Researcher: The binder covers a face of strands and flanking loops on the S1 motif domain of small ribosomal subunit protein bS1 from Chlamydia muridarum. It is an antibody Fv, and numbering is sequential along each chain.

Target: GLRVTAEIKNLTNYGAFVELEPGIEGLIHISDMSWIKKVSHPSELFKKGNTVEAVILSVDKESKKITLGVK

Starting heavy and light chains: VH: QVQLVQSGSELKKPGASVKVSCKASGYTFTTSDINWVRQAPGQGLEWMGWIYTHRGNPTYAQGFTGRFVFSLDTSVSTAYLQISSLKAEDTAVYYCARGGFEKDSSGDYSIIMDVWGQGTTVTVSS VL: DIQMTQSPSTLSASVGDRVTITCRASQSIGGDLAWYQQKPGKAPKLLIYKASNLQSGVPSRFSGSGSGTEFTLTISSLQPDDFATYYCQQVESIPLTFGQGTKLEIK

Modeller: All structures and binding outcomes here are computed, not measured.

Researcher: Does the mutant with heavy p.Ser32Phe and p.Lys103Arg gain or lose predicted affinity?

Modeller: It gains, and becomes the parent. In CDR-H1, heavy Ser32 has no stable contact, whereas phenylalanine rests against target Asp60 and Lys65, plausibly burying more surface. In CDR-H3, heavy Arg103 retains the salt bridge to target Glu19. Neither substitution can take sole credit.

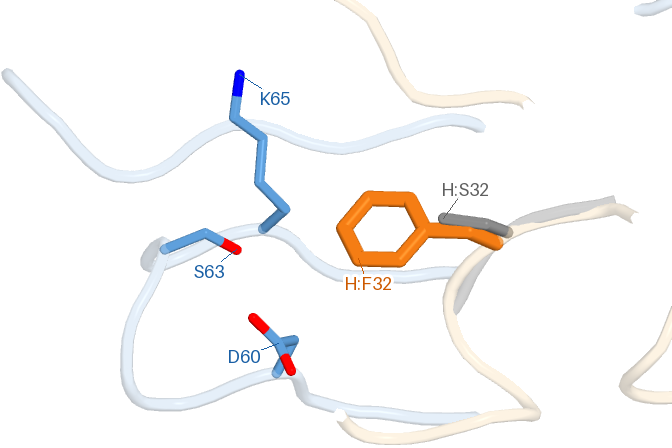
Heavy p.Ser32Phe beside target Asp60, Ser63 and Lys65, with the old side chain gray, the new one orange and target residues blue. Here and below, any dashes link polar atoms that lie close in one sampled model; the description keeps to bonds found in a majority of the models.

Researcher: Is the parent improved by heavy p.Tyr52Asp with p.Phe101Tyr?

Modeller: It appears not; predicted binding worsens sharply. In CDR-H2, heavy Tyr52 lies against target His29, Asp32 and Thr67, hydrogen-bonding to Asp32. Aspartate instead brings a like charge near that acid, which probably hurts. Heavy Tyr101 stays against target Phe17 and bonds to the Ile66 backbone.

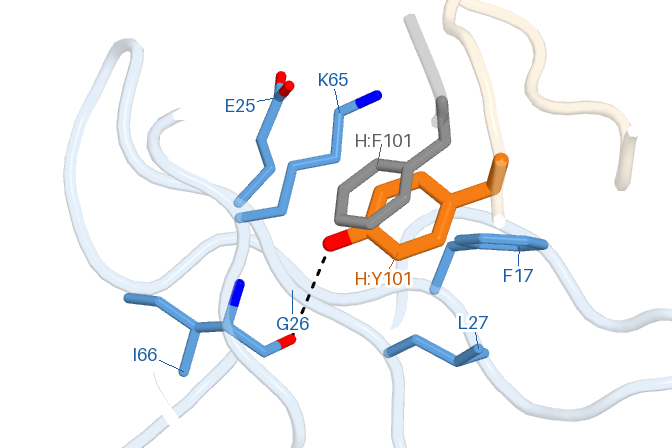
Heavy p.Phe101Tyr near target Phe17, Glu25 and Ile66.

Researcher: Do heavy p.Thr31Val and p.Phe101Trp favour binding or disfavour it?

Modeller: Neither, the predictions suggest. Heavy Val31, similar in shape to threonine, gives up the hydroxyl's hydrogen bonds but nestles along target Ser58 to Asp60. Heavy Trp101 keeps the phenylalanine's contacts and reaches target Leu27. The parent stays.

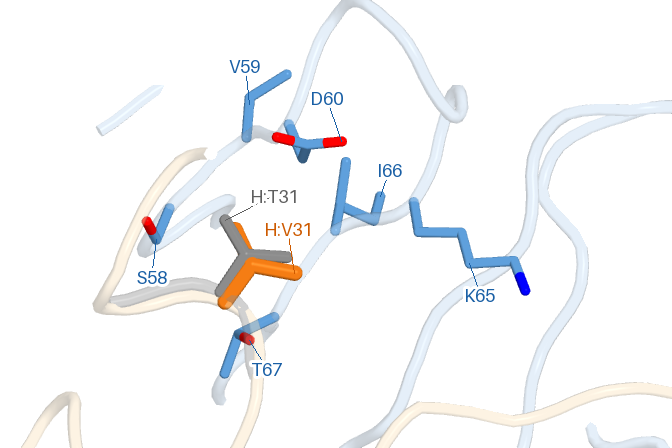
Heavy p.Thr31Val against target Ser58, Val59 and Asp60.

Researcher: Suppose heavy p.Thr31Val, p.Phe101Trp and p.Ser110Thr were present. Would the binder be poorer?

Modeller: Yes, much poorer in the model. Only p.Ser110Thr separates this from the previous mutant. Heavy Ser110 merely grazes target Phe17, and threonine makes no lasting contact, but neighbouring heavy Tyr109 loses target Glu19. The branched side chain may disturb CDR-H3.

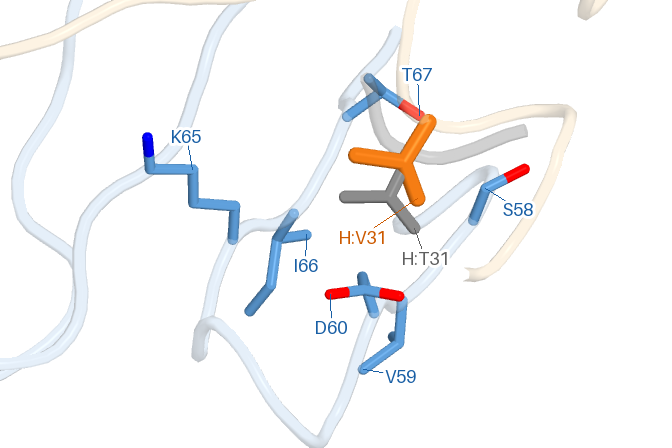
Heavy p.Thr31Val near target Ser58, Lys65 and Thr67.

Researcher: Is affinity gained or lost with heavy p.Thr31Val, p.Asp33Glu and p.Gly100Asp?

Modeller: Gained, by prediction, and this mutant becomes the parent. Heavy Asp100 forms a salt bridge with target Lys65, where glycine has no stable contact. The longer heavy Glu33 keeps the hydrogen bond to target His29 and also leans on it, while heavy Val31 trades polar contacts for packing. The charge pair is a plausible cause, though it isn't isolated.

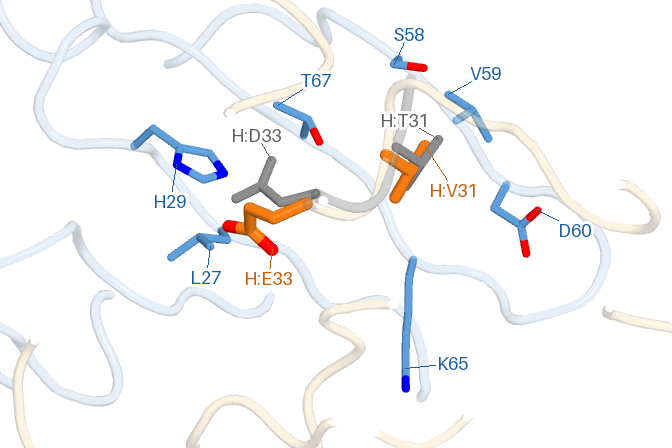
Heavy p.Thr31Val and p.Asp33Glu near target His29, Ser58 and Val59.

Researcher: Do heavy p.Glu33Ser and p.Phe101Trp improve the binder?

Modeller: It appears not; predicted binding hardly changes. The short heavy Ser33 lets go of target His29, while heavy Trp101 hydrogen-bonds to target Glu25. Either these offset each other or the lost contact matters little.

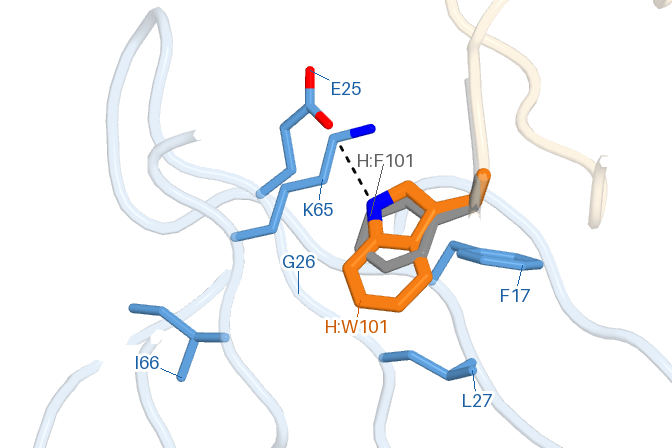
Heavy p.Phe101Trp near target Phe17, Glu25 and Leu27.

Researcher: Is binding favoured or disfavoured by heavy p.Asn57Lys with p.Phe101Tyr?

Modeller: Disfavoured, as modelled. Heavy position 57 only brushes target Ser31 either way. Heavy Tyr101 loses the phenylalanine's contact with target Glu25, and heavy Tyr109 loses target Glu19. The added hydroxyl may fit poorly here.

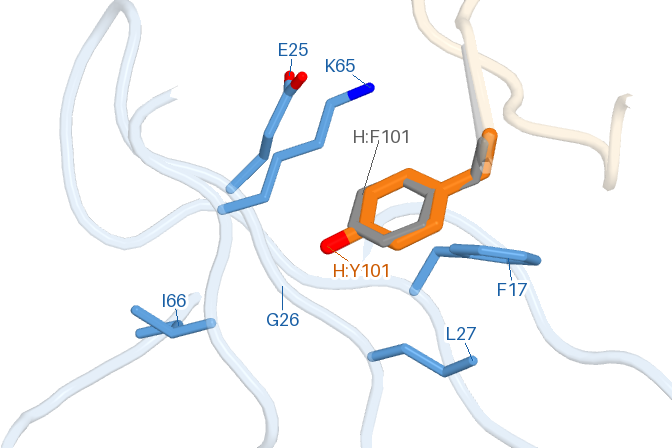
Heavy p.Phe101Tyr near target Phe17, Glu25 and Gly26.

Researcher: With heavy p.Tyr27His, p.Phe32Tyr and p.Glu33Gln, would the binder be poorer?

Modeller: No, it is predicted to be about as good. Heavy Tyr32 exchanges contact with target Lys65 for hydrogen bonds to Asp60 and Ser63. Heavy Gln33 loses target His29, and heavy position 27 remains peripheral. Gains and losses may balance.

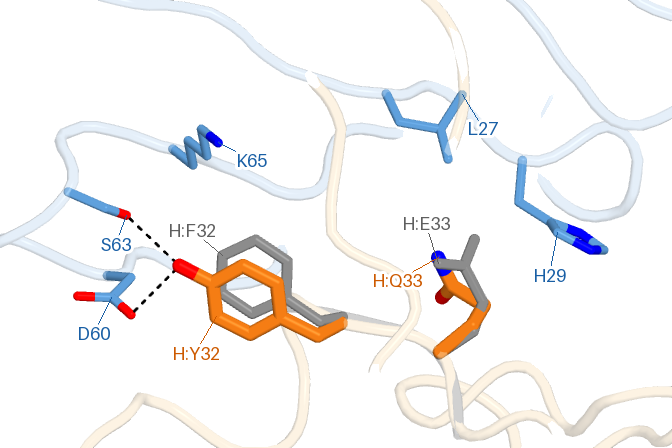
Heavy p.Phe32Tyr and p.Glu33Gln near target His29, Asp60 and Ser63.

Researcher: Does the mutant with heavy p.Tyr27Arg and p.Phe101Tyr lose or gain affinity?

Modeller: It loses a great deal of predicted affinity. Heavy Tyr101 adds hydrogen bonds to the target backbone at Glu25 and Ile66. However, heavy Arg27 skims target Glu62 rather than Asp60, and adjacent heavy Thr28 loses its hold on Val59 and its backbone bond to Asp60. Heavy Tyr27 may help position CDR-H1.

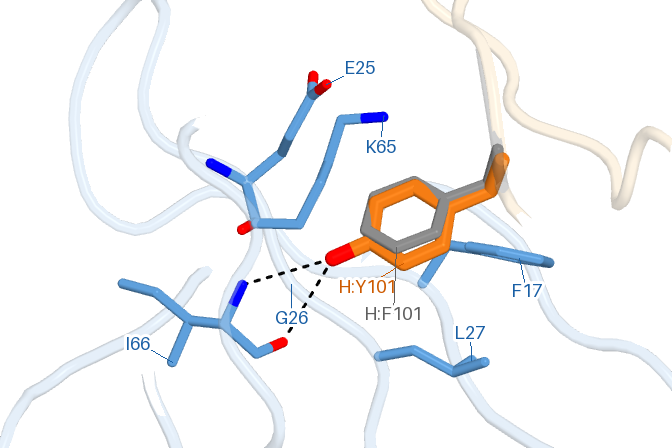
Heavy p.Phe101Tyr beside target Glu25, Leu27 and Ile66.

Researcher: Is the parent improved by heavy p.Tyr27Asn and p.Phe101Tyr with light p.Ile94Phe?

Modeller: No, computed binding is far worse. Heavy Thr28 suffers the same losses, suggesting that position 27 suits a ring, such as tyrosine or histidine. Heavy Tyr101 slips from target Glu25 and Gly26. In CDR-L3, light Phe94 still meets target Tyr14 but loses the backbone bond to Asn13.

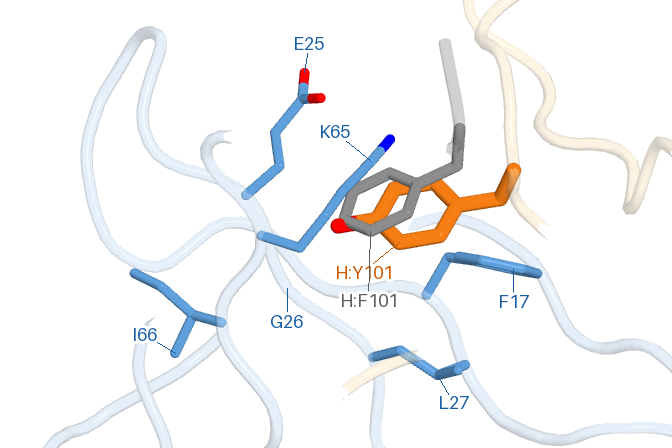
Heavy p.Phe101Tyr near target Phe17, Leu27 and Lys65.

Researcher: Do heavy p.Arg55Leu and p.Phe101Leu favour or disfavour binding?

Modeller: They strongly disfavour it in the prediction. No reliable binding arrangement emerges, so the new contacts are unknown. Leucine cannot reproduce heavy Arg55's salt bridge to target Asp32, nor heavy Phe101's aromatic face against target Phe17; either loss could matter.

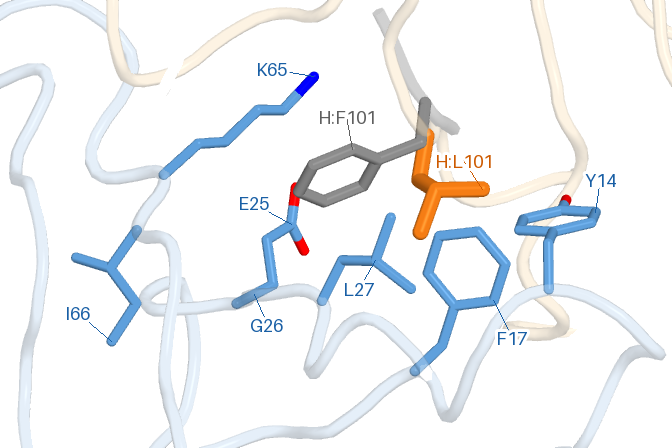
Heavy p.Phe101Leu laid onto the parent's pose, near target Tyr14, Phe17 and Lys65.

Researcher: Suppose the parent carried heavy p.Asp100Glu, p.Phe101Glu and p.Asp108Ser. Would it bind more poorly?

Modeller: Yes, far more poorly, by prediction. Heavy Glu100 still pairs with target Lys65, but heavy Glu102 no longer does. Heavy Glu101 replaces a ring with an acid and loses target Glu25 and Gly26, probably a poor match for this partly greasy, partly acidic patch. Heavy Ser108 releases target Asn10 and Lys48.

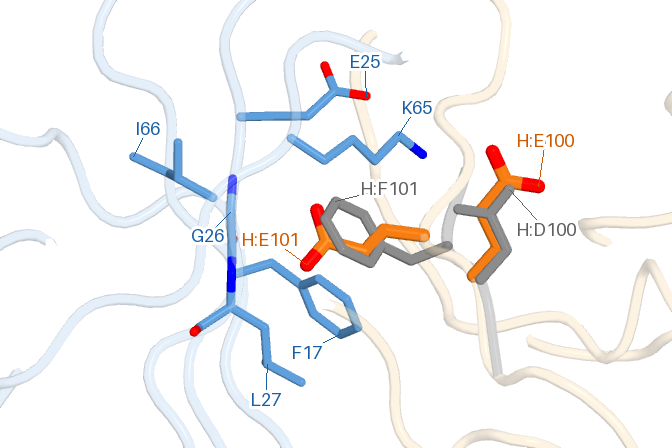
Heavy p.Phe101Glu and p.Asp100Glu near target Phe17, Glu25 and Lys65.

Researcher: Do heavy p.Asp108Asn and light p.Val91Thr bring a gain or a loss in affinity?

Modeller: Neither is predicted. Heavy Asn108 stays against target Asn10 without the salt bridge to Lys48, so that bridge seems dispensable. Light position 91 remains at the fringe of target Tyr14.

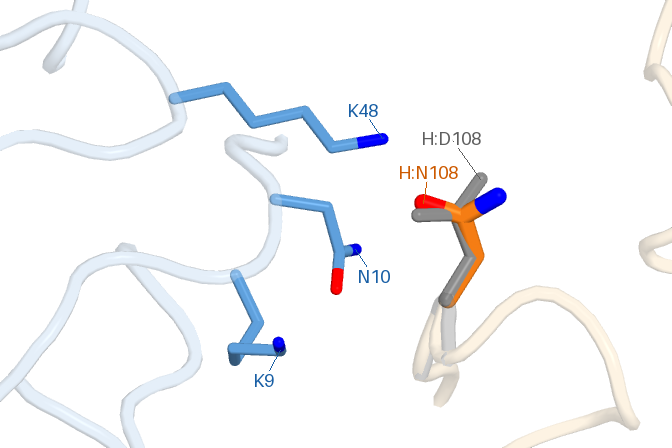
Heavy p.Asp108Asn beside target Lys9, Asn10 and Lys48.

Researcher: Do heavy p.Phe32Trp, p.Asp108Trp and p.Ser110Asn make a better binder?

Modeller: It appears not; modelled binding drops steeply. Heavy Trp32 extends to target Ser63, heavy Trp108 lies against target Asn10 and Lys48 without the salt bridge, and heavy position 110 stays marginal. The contacts don't explain so large a drop.

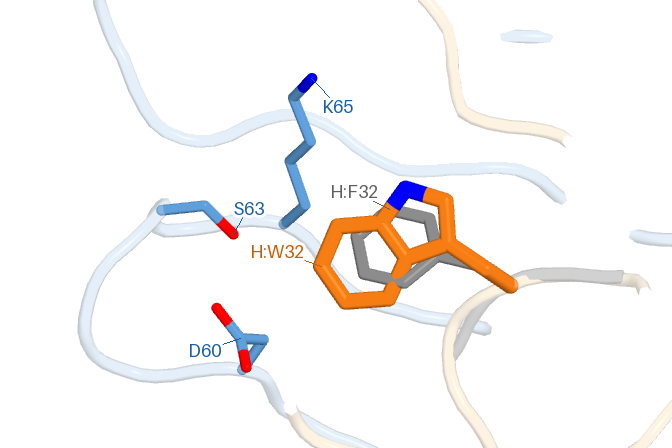
Heavy p.Phe32Trp beside target Asp60, Ser63 and Lys65.

Researcher: Is binding favoured or disfavoured by heavy p.Phe32Tyr and p.Tyr52Arg with light p.Ser93Tyr?

Modeller: Strongly disfavoured, the model says. Heavy Arg52 forms a salt bridge with target Asp32 but loses the tyrosine's packing there and at Thr67, so opposite charge may not replace the ring. Heavy Tyr32, tolerated earlier, again bonds to target Asp60 and Ser63. Light Tyr93 settles closer against target Asn13 than serine does.

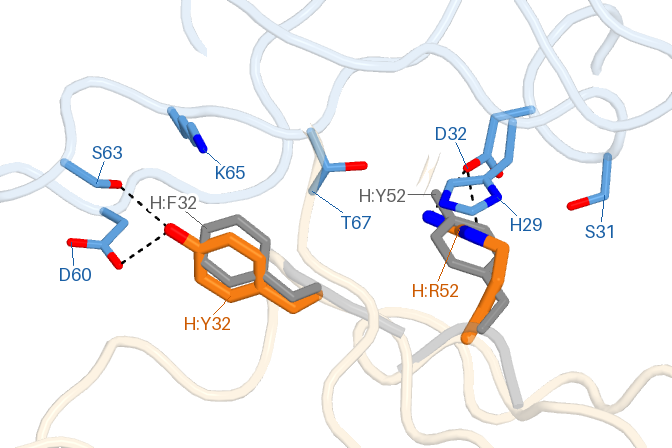
Heavy p.Tyr52Arg and p.Phe32Tyr near target His29, Asp32 and Asp60.

Researcher: Which design is best overall?

Modeller: The parent carrying heavy p.Thr31Val, p.Ser32Phe, p.Asp33Glu, p.Gly100Asp and p.Lys103Arg. It is predicted to bind far better than the start, with a confidently modelled interface.

Final sequences: VH: QVQLVQSGSELKKPGASVKVSCKASGYTFTVFEINWVRQAPGQGLEWMGWIYTHRGNPTYAQGFTGRFVFSLDTSVSTAYLQISSLKAEDTAVYYCARGDFERDSSGDYSIIMDVWGQGTTVTVSS VL: DIQMTQSPSTLSASVGDRVTITCRASQSIGGDLAWYQQKPGKAPKLLIYKASNLQSGVPSRFSGSGSGTEFTLTISSLQPDDFATYYCQQVESIPLTFGQGTKLEIK

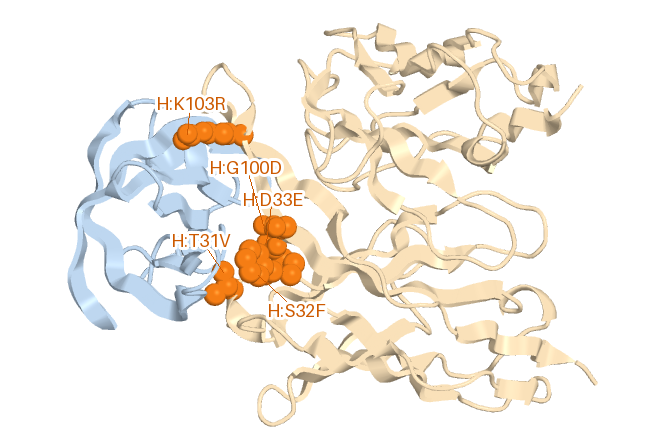
The whole final complex, with the target pale blue, the binder pale orange and side chains that differ from the start as orange spheres.

Researcher: What does this target want from a binder?

Modeller: The predictions favour aromatic packing bordered by complementary charges, mostly from the heavy chain. They favour phenylalanine or tryptophan at heavy 101 against target Phe17, tyrosine at heavy 52 across target His29, Asp32 and Thr67, and phenylalanine or tyrosine at heavy 32 against target Asp60. The best design also pairs heavy Asp100 and Glu102 with target Lys65, heavy Arg55 with target Asp32, and heavy Arg103 with target Glu19. Heavy Thr28 and Tyr109 supply hydrogen bonds, apparently supported by a ring at heavy 27 and serine at heavy 110.

Heavy 33 and the charge at heavy 108 look more forgiving. The predictions argue against enlarging heavy Ser110, putting a charge at heavy 52, or using tyrosine, leucine or glutamate at heavy 101, although most of these substitutions appear only in combination with others.